Researcher: The target is a nitrate/nitrite response regulator protein from Gammaproteobacteria, possibly a single domain. Its sequence is MILSNSIKNLLIEREHCREPMDLLTDREMGVLRLIATGLSNKQIAGQLFISEETVKVHIRNLLRKLNVHSRVAATVLYFEYNGR

The starting design is a 66-residue minibinder: SDAEEIARVEAILRGLSRSIRRAVAILDRLDAEFGYGSPSVVRGMRILRSLTEAFNHYVRRLRRLQ

Computed backbone of the complex, before any changes:
């Protein structure tokens, strides 16, 4: 029973994390998609034809919207979002 | 029975959750040491994707059983 409740809580937390993804702008989602492949800020900037400084702004904003403190944590949310 | 299958799927989800947490911790270390863009971080992200895709598969299976 406790293990079953533990899984239920995990699934509930997962669903609540999906709503902040809808707050991302198209550009923030595009940046997140590239973060999820492991690309550096320089590489992301090159692919999107924007400056590294603009990439940093997008990253700061998407981390704030997702309420996470690292690009790896944001990536987990991204993979969960795409698996619905 | 459905109860036995639910228990099996929950056990799999617990194992995958632990593996994902370990992968995240390893990736945080690889980022600190080598940085995003490095081969180690790129490979780590592919592993994390695979683990998360497996987790999502079993979440969907669990939902269909309940």
């Amino acid at each position: 029973m406790i293990l079953s409740n533990s899984i239920k809580n995990l699934l509930i937390e997962r669903e609540h994390c999906r709503e902040p993804m809808d707050l991302l702008t198209d550009r923030e989602m595009g940046v997140l998609r590239l973060i999820a492949t492991g690309l550096s800020n320089k590489q992301i900037a090159g692919q999107l034809f924007i400056s590294e400084e603009t990439v940093k702004v997008h990253i700061r904003n998407l981390l704030r919207k997702l309420n996470v403190h690292s690009r790896v944590a944001a990536t987990v949310l991204y993979f969960e979002y795409n698996g619905r | 029975s459905d109860a036995e299958e639910i228990a099996r799927v929950e056990a799999i989800l617990r194992g995958l959750s632990r593996s994902i947490r370990r992968a995240v911790a390893i990736l945080d270390r690889l980022d600190a040491e080598f940085g995003y863009g490095s081969p180690s971080v790129v490979r780590g992200m592919r592993i994390l994707r695979s683990l998360t895709e497996a987790f999502n598969h079993y979440v969907r299976r669990l939902r269909r059983l309940q």

Where does it sit?

Modeller: Its two helices and connecting loop cover a mostly helical site, including target I7, V72, V76 and F79, plus the target loop from G38 to S40. All structures here are predictions, and the binding outcomes are computed from their interfaces, not measured.

Researcher: Binder loop residue Y36 touches target I35, G38, L39, S40 and R71, and hydrogen-bonds to V72's backbone. What about Y to F at position 36?

Modeller: Predicted binding is improved, making this the best design so far. The ring loses the hydrogen bond and target S40 but rests against V72 and its other partners, suggesting that packing matters more than the hydroxyl.

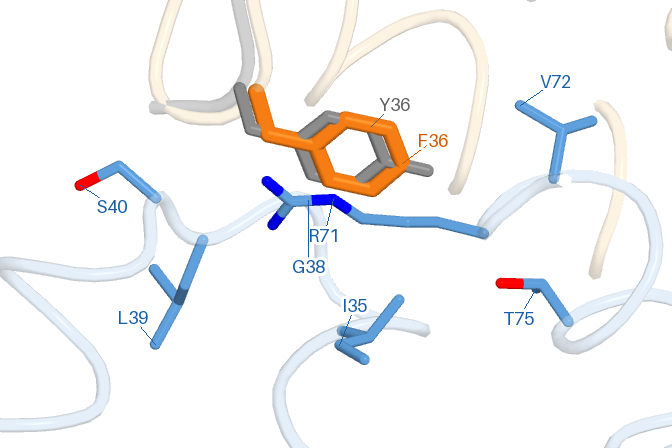
Y to F at position 36, old side chain gray and new orange, with target residues including I35 and R71 blue. These views use one predicted model apiece and draw its polar contacts as dashes; the text counts only contacts that most of the models share.

Researcher: Binder F36 keeps that patch, M45 touches target A36, T37, V72 and T75, L48 meets V76 and F79, and N56 hydrogen-bonds to target R14 and F79. What about F to W at 36, M to N at 45, L to I at 48 and N to I at 56?

Modeller: Together they are predicted to be very damaging. Binder N45 keeps only target A36, I48 keeps only F79, and I56 loses both hydrogen bonds. Thinner packing probably contributes.

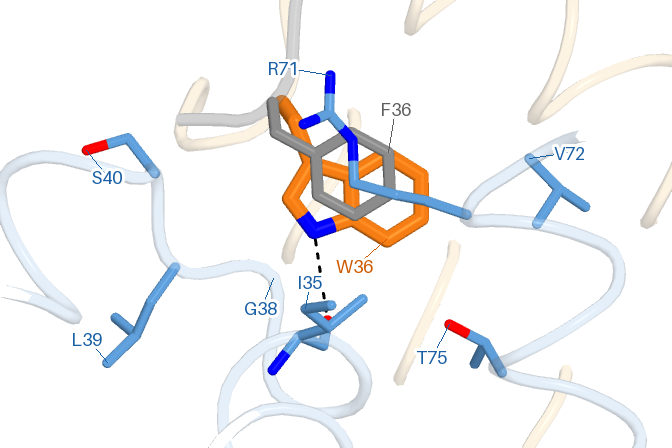
F to W at position 36, near target I35 and R71.

Researcher: Binder E10 and R14 touch target I7, and L27 touches V72. Suppose we combine E to M at 10, R to Y at 14, L to A at 27 and L to Q at 48?

Modeller: Predicted binding is unchanged, and only improvements carry forward. The pose shifts, and binder Q48 keeps its partners while hydrogen-bonding to target T75, perhaps offsetting contacts lost at G38.

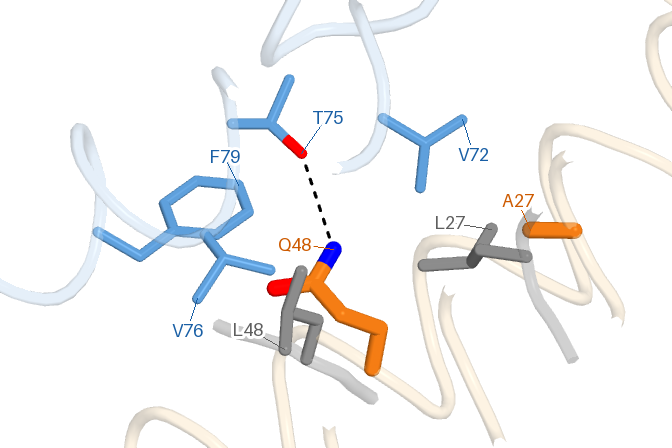
L to Q at 48 and L to A at 27, near target V72, T75 and F79.

Researcher: Binder G37 shares a backbone hydrogen bond with target G38, and R63 pairs with target E15. What of G to T at 37, M to Q at 45, N to Q at 56 and R to F at 63?

Modeller: Predicted binding is sharply reduced, and no reliable pose emerges. Losing glycine's flexibility or the salt bridge might contribute.

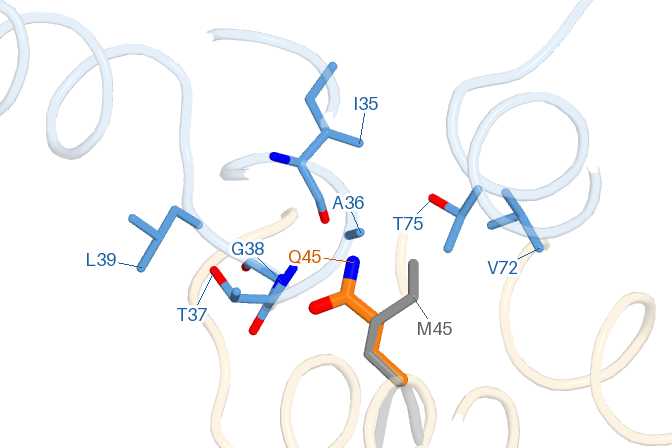
M to Q at position 45, overlaid on the earlier pose near target A36 and T75.

Researcher: Binder V24 touches target V72, and F55 meets target L10 and R14. How about E to N at 10, R to H at 14, V to L at 24 and F to D at 55?

Modeller: This mutant is predicted to be harmful. Binder L24 moves to target V76, while the other three lose steady contact, apparently loosening the hold on the target's N-terminal region.

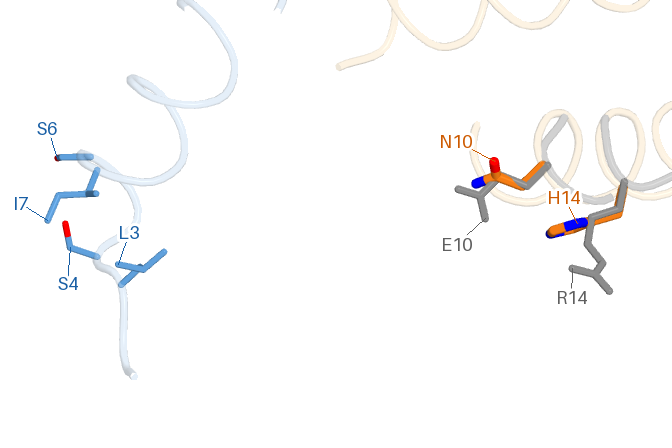
E to N at 10 and R to H at 14, near target S4 and I7.

Researcher: And F to Q at position 36 alone, replacing the ring against target I35 and V72?

Modeller: Predicted binding is reduced. Glutamine touches only target S40 and R71, and binder M45 loses target A36 and T37. A polar amide seems a poor substitute on this partly hydrophobic patch.

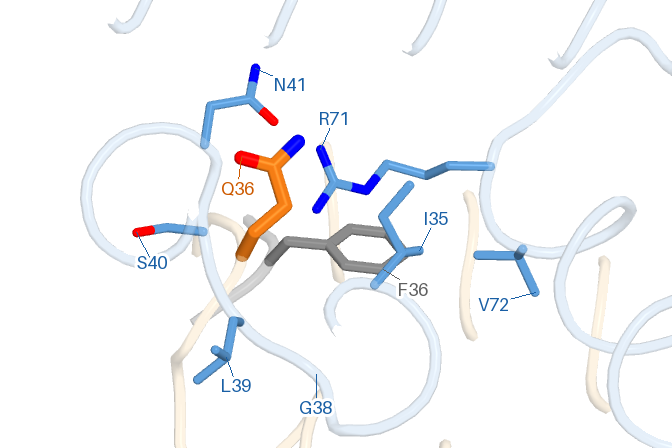
F to Q at position 36, near target S40 and R71.

Researcher: Binder T52 lies against target F79 and E80. What does T to N at position 52 do?

Modeller: It is predicted to be tolerated. Asparagine keeps target F79 and hydrogen-bonds to target R14, possibly balancing a hydrogen bond lost by binder N56.

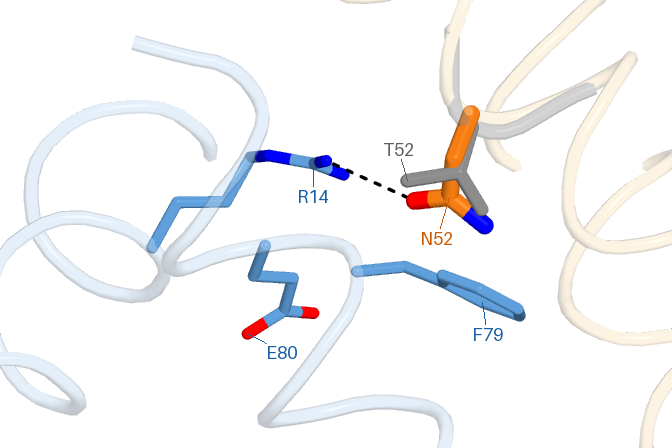
T to N at position 52, near target R14, F79 and E80.

Researcher: Back at the ring covering target I35 and V72, what about F to N at position 36?

Modeller: That is predicted to be damaging. Asparagine touches target S40 and R71 and bonds to N41's backbone, which apparently cannot repay the lost packing.

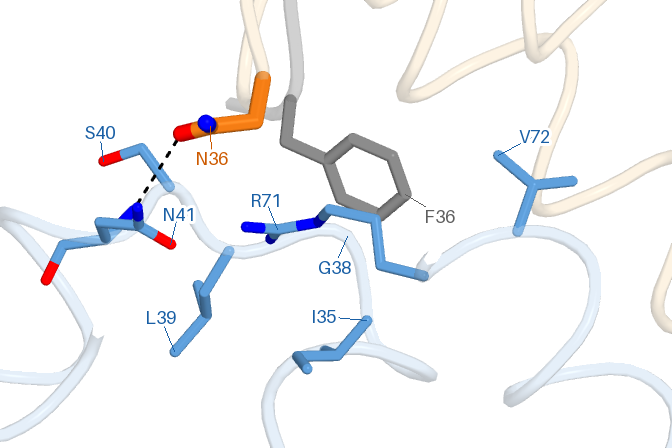
F to N at position 36, near target S40, N41 and R71.

Researcher: Binder D28 grazes target S70 and V72, while A54 has no steady partner. What about D to N at 28, F to I at 36, T to I at 52 and A to S at 54?

Modeller: Predicted binding is greatly reduced. Binder I52 adds target V76, but I36 holds only S40 and R71. This resembles the earlier ring losses, though the cause isn't isolated.

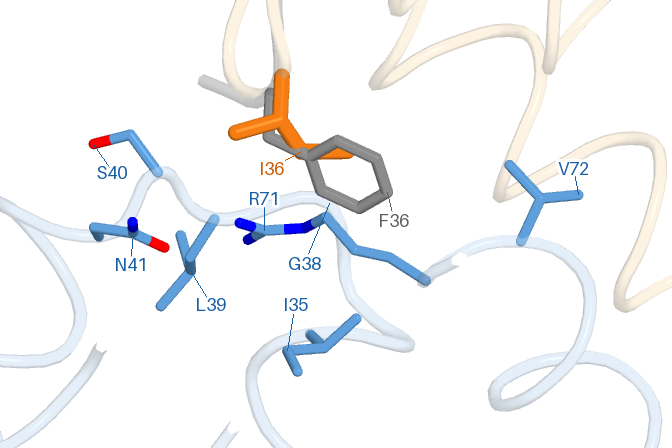
F to I at position 36, near target S40 and R71.

Researcher: Binder V59 touches target L11. What happens with T to D at 52, F to N at 55, V to I at 59 and R to K at 63?

Modeller: The set is predicted to be very harmful. The salt bridge and binder N56's hydrogen bonds vanish, and positions 55 and 59 largely disengage. Aspartate may also repel target E80.

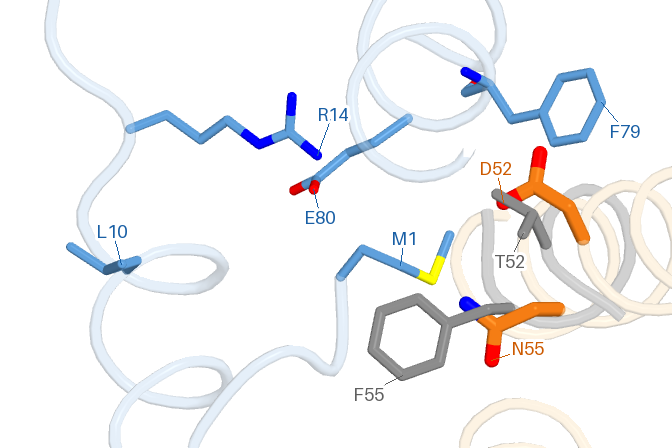
T to D at 52 and F to N at 55, near target R14, F79 and E80.

Researcher: Binder V42 rests on target G38. How about F to N at 36, V to I at 42, T to G at 52 and V to L at 59?

Modeller: Here predicted binding is much reduced. The pose shifts, the backbone bond to target G38 breaks, and binder G52 hardly reaches F79, probably weakening two patches at once.

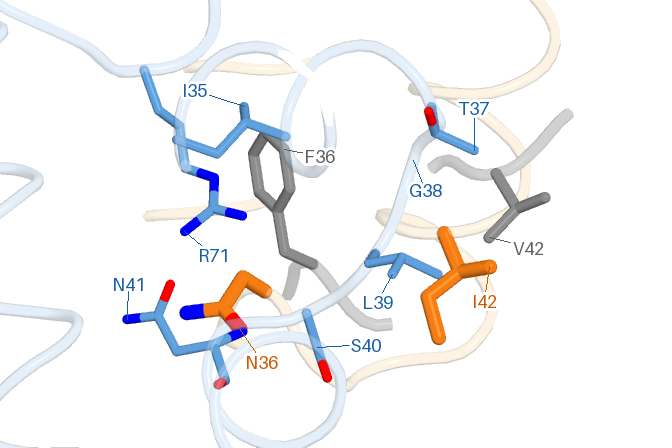
F to N at 36 and V to I at 42, near target G38 and N41.

Researcher: What about D to Q at position 28, where aspartate skims target S70 and V72?

Modeller: It is predicted to be harmless. Glutamine settles against target V72 as binder M45 leaves it, perhaps an even trade.

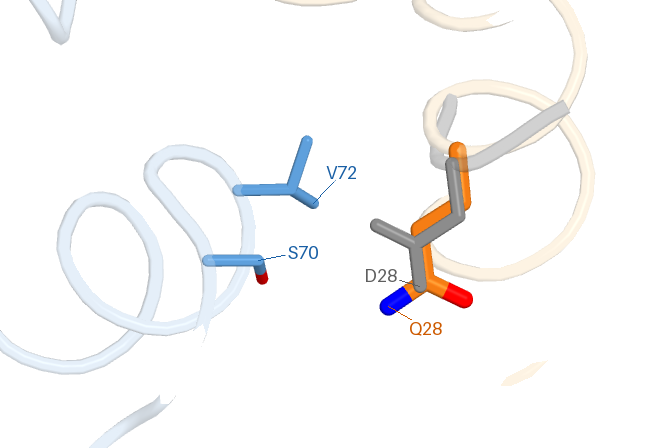
D to Q at position 28, near target S70 and V72.

Researcher: Binder R49 touches target F79, and L62 brushes I7 and L11. What of F to Y at 36, R to Y at 49, F to H at 55 and L to V at 62?

Modeller: Predicted binding is unchanged despite a shifted pose. Binder Y36 bonds to target I35's backbone and Y49 keeps F79, while H55 and V62 lack steady partners. The retained packing may suffice.

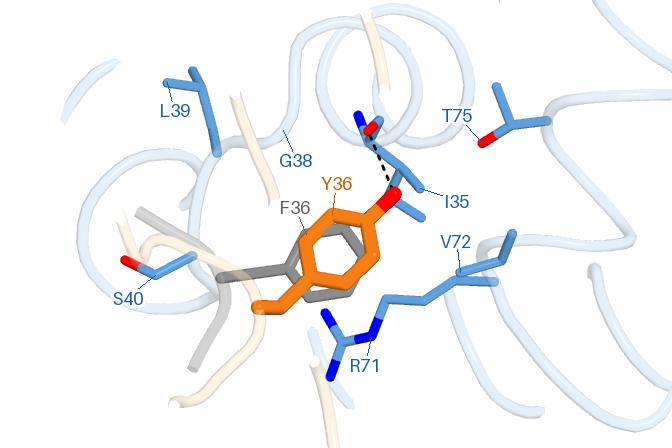
F to Y at position 36, near target I35 and R71.

Researcher: Binder A7 and D31 lack steady contacts, T52 meets target F79 and E80, and F55 meets target L10 and R14. What about A to R at 7, D to V at 31, T to I at 52 and F to W at 55?

Modeller: This is predicted to be advantageous and becomes the best design so far. Binder I52 adds target V76, V31 and W55 only graze the target, and R7 stays free. Binder F36 now touches target S40 and R71. Hydrophobic packing at 52 may help, but no mutation is isolated.

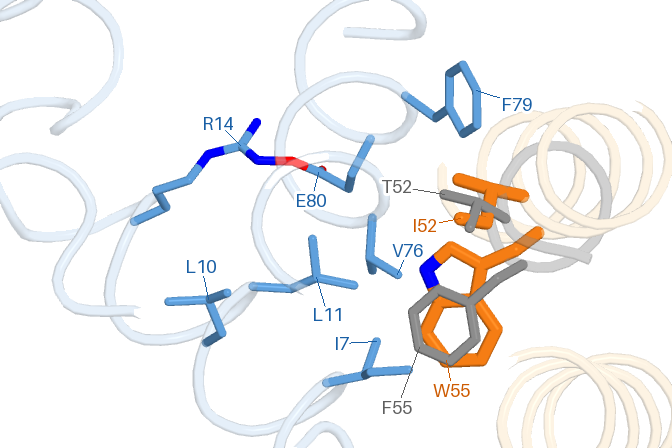
T to I at 52 and F to W at 55, near target I7, V76 and F79.

Researcher: Binder L27 and, faintly, D28 touch target V72, G37 bonds to G38, and R49 meets F79. How about L to R at 27, D to N at 28, G to L at 37 and R to I at 49?

Modeller: They are predicted to be severely damaging, leaving no trustworthy pose. As before, replacing the loop glycine is a plausible but unproven cause.

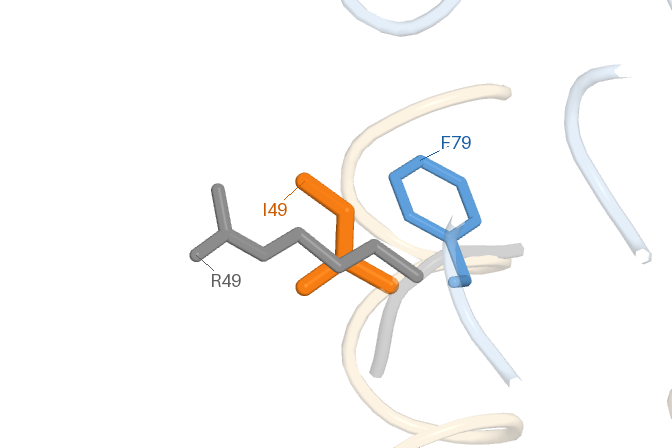
R to I at position 49, overlaid on the earlier pose beside target F79.

Researcher: And D to Y at position 28, at the edge of target V72?

Modeller: That mutation is predicted to be tolerated. Tyrosine touches target V72 and hydrogen-bonds to S70, but contacts lost by binder V24 and L48 may cancel the gain.

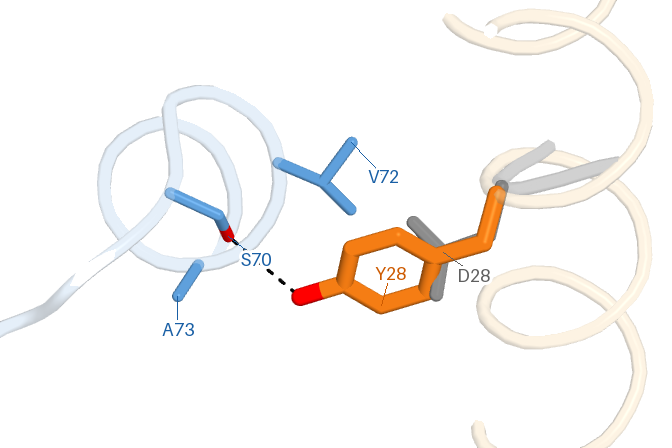
D to Y at position 28, near target S70 and V72.

Researcher: Binder L48 and I52 both cover target V76 and F79. What about D to N at 28, F to W at 36, L to N at 48 and I to T at 52?

Modeller: Predicted binding is strongly reduced. The pose shifts, and although binder W36 gains contacts, neither N48 nor T52 reaches target V76. Poorer hydrophobic coverage is a likely contributor.

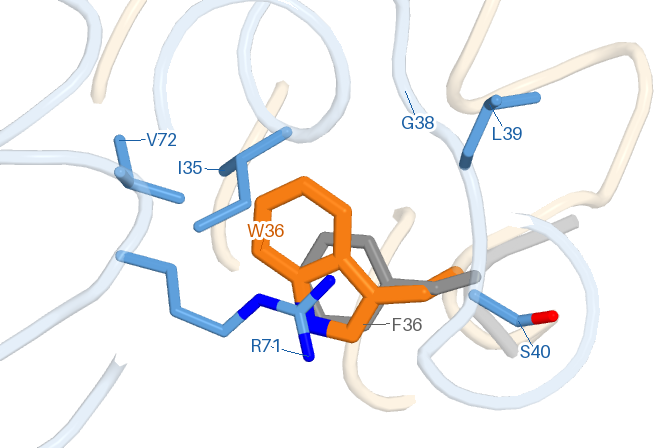
F to W at position 36, near target I35, S40 and V72.

Researcher: What about V to L at position 42, which rests on target G38?

Modeller: Predicted binding is unchanged. Leucine makes the same contact, so its extra carbon seems to add little.

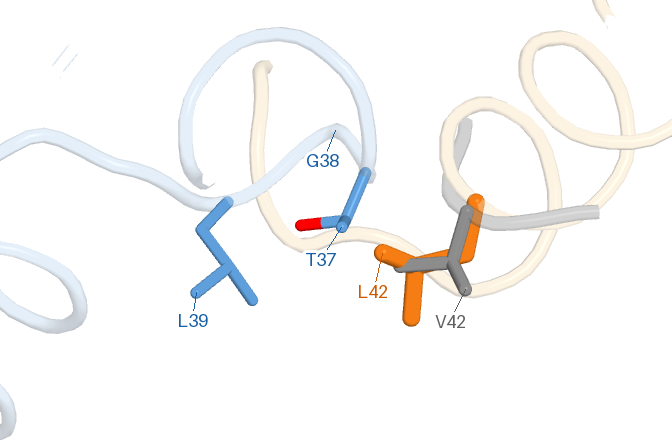
V to L at position 42, near target G38.

Researcher: Which design is best overall?

Modeller: The one carrying R7, V31, F36, I52 and W55, with predicted binding greatly improved over the start: SDAEEIRRVEAILRGLSRSIRRAVAILDRLVAEFGFGSPSVVRGMRILRSLIEAWNHYVRRLRRLQ

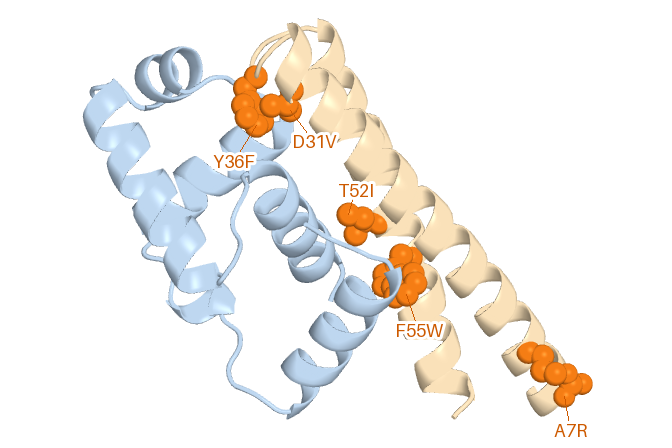
The final complex, target pale blue and binder pale orange, with side chains changed from the start as orange spheres.

Researcher: What does this target want from a binder?

Modeller: The predictions favor hydrophobic side chains at binder 48 and 52 over target V76 and F79, methionine at 45 against target A36, T37 and T75, and nonpolar residues at 24 and 27 against V72. In the binder loop they favor phenylalanine at 36 and keeping glycine at 37. Binder N56 and R60 supply hydrogen bonds to the target backbone, and R63 pairs with target E15.

Binder positions 28 and 42 appear to allow some variation. The clearest thing to avoid is an amide side chain at 36. Combined mutants also argue, less directly, against polar replacements at 45, larger residues at 37, asparagine at 48, and aspartate or glycine at 52.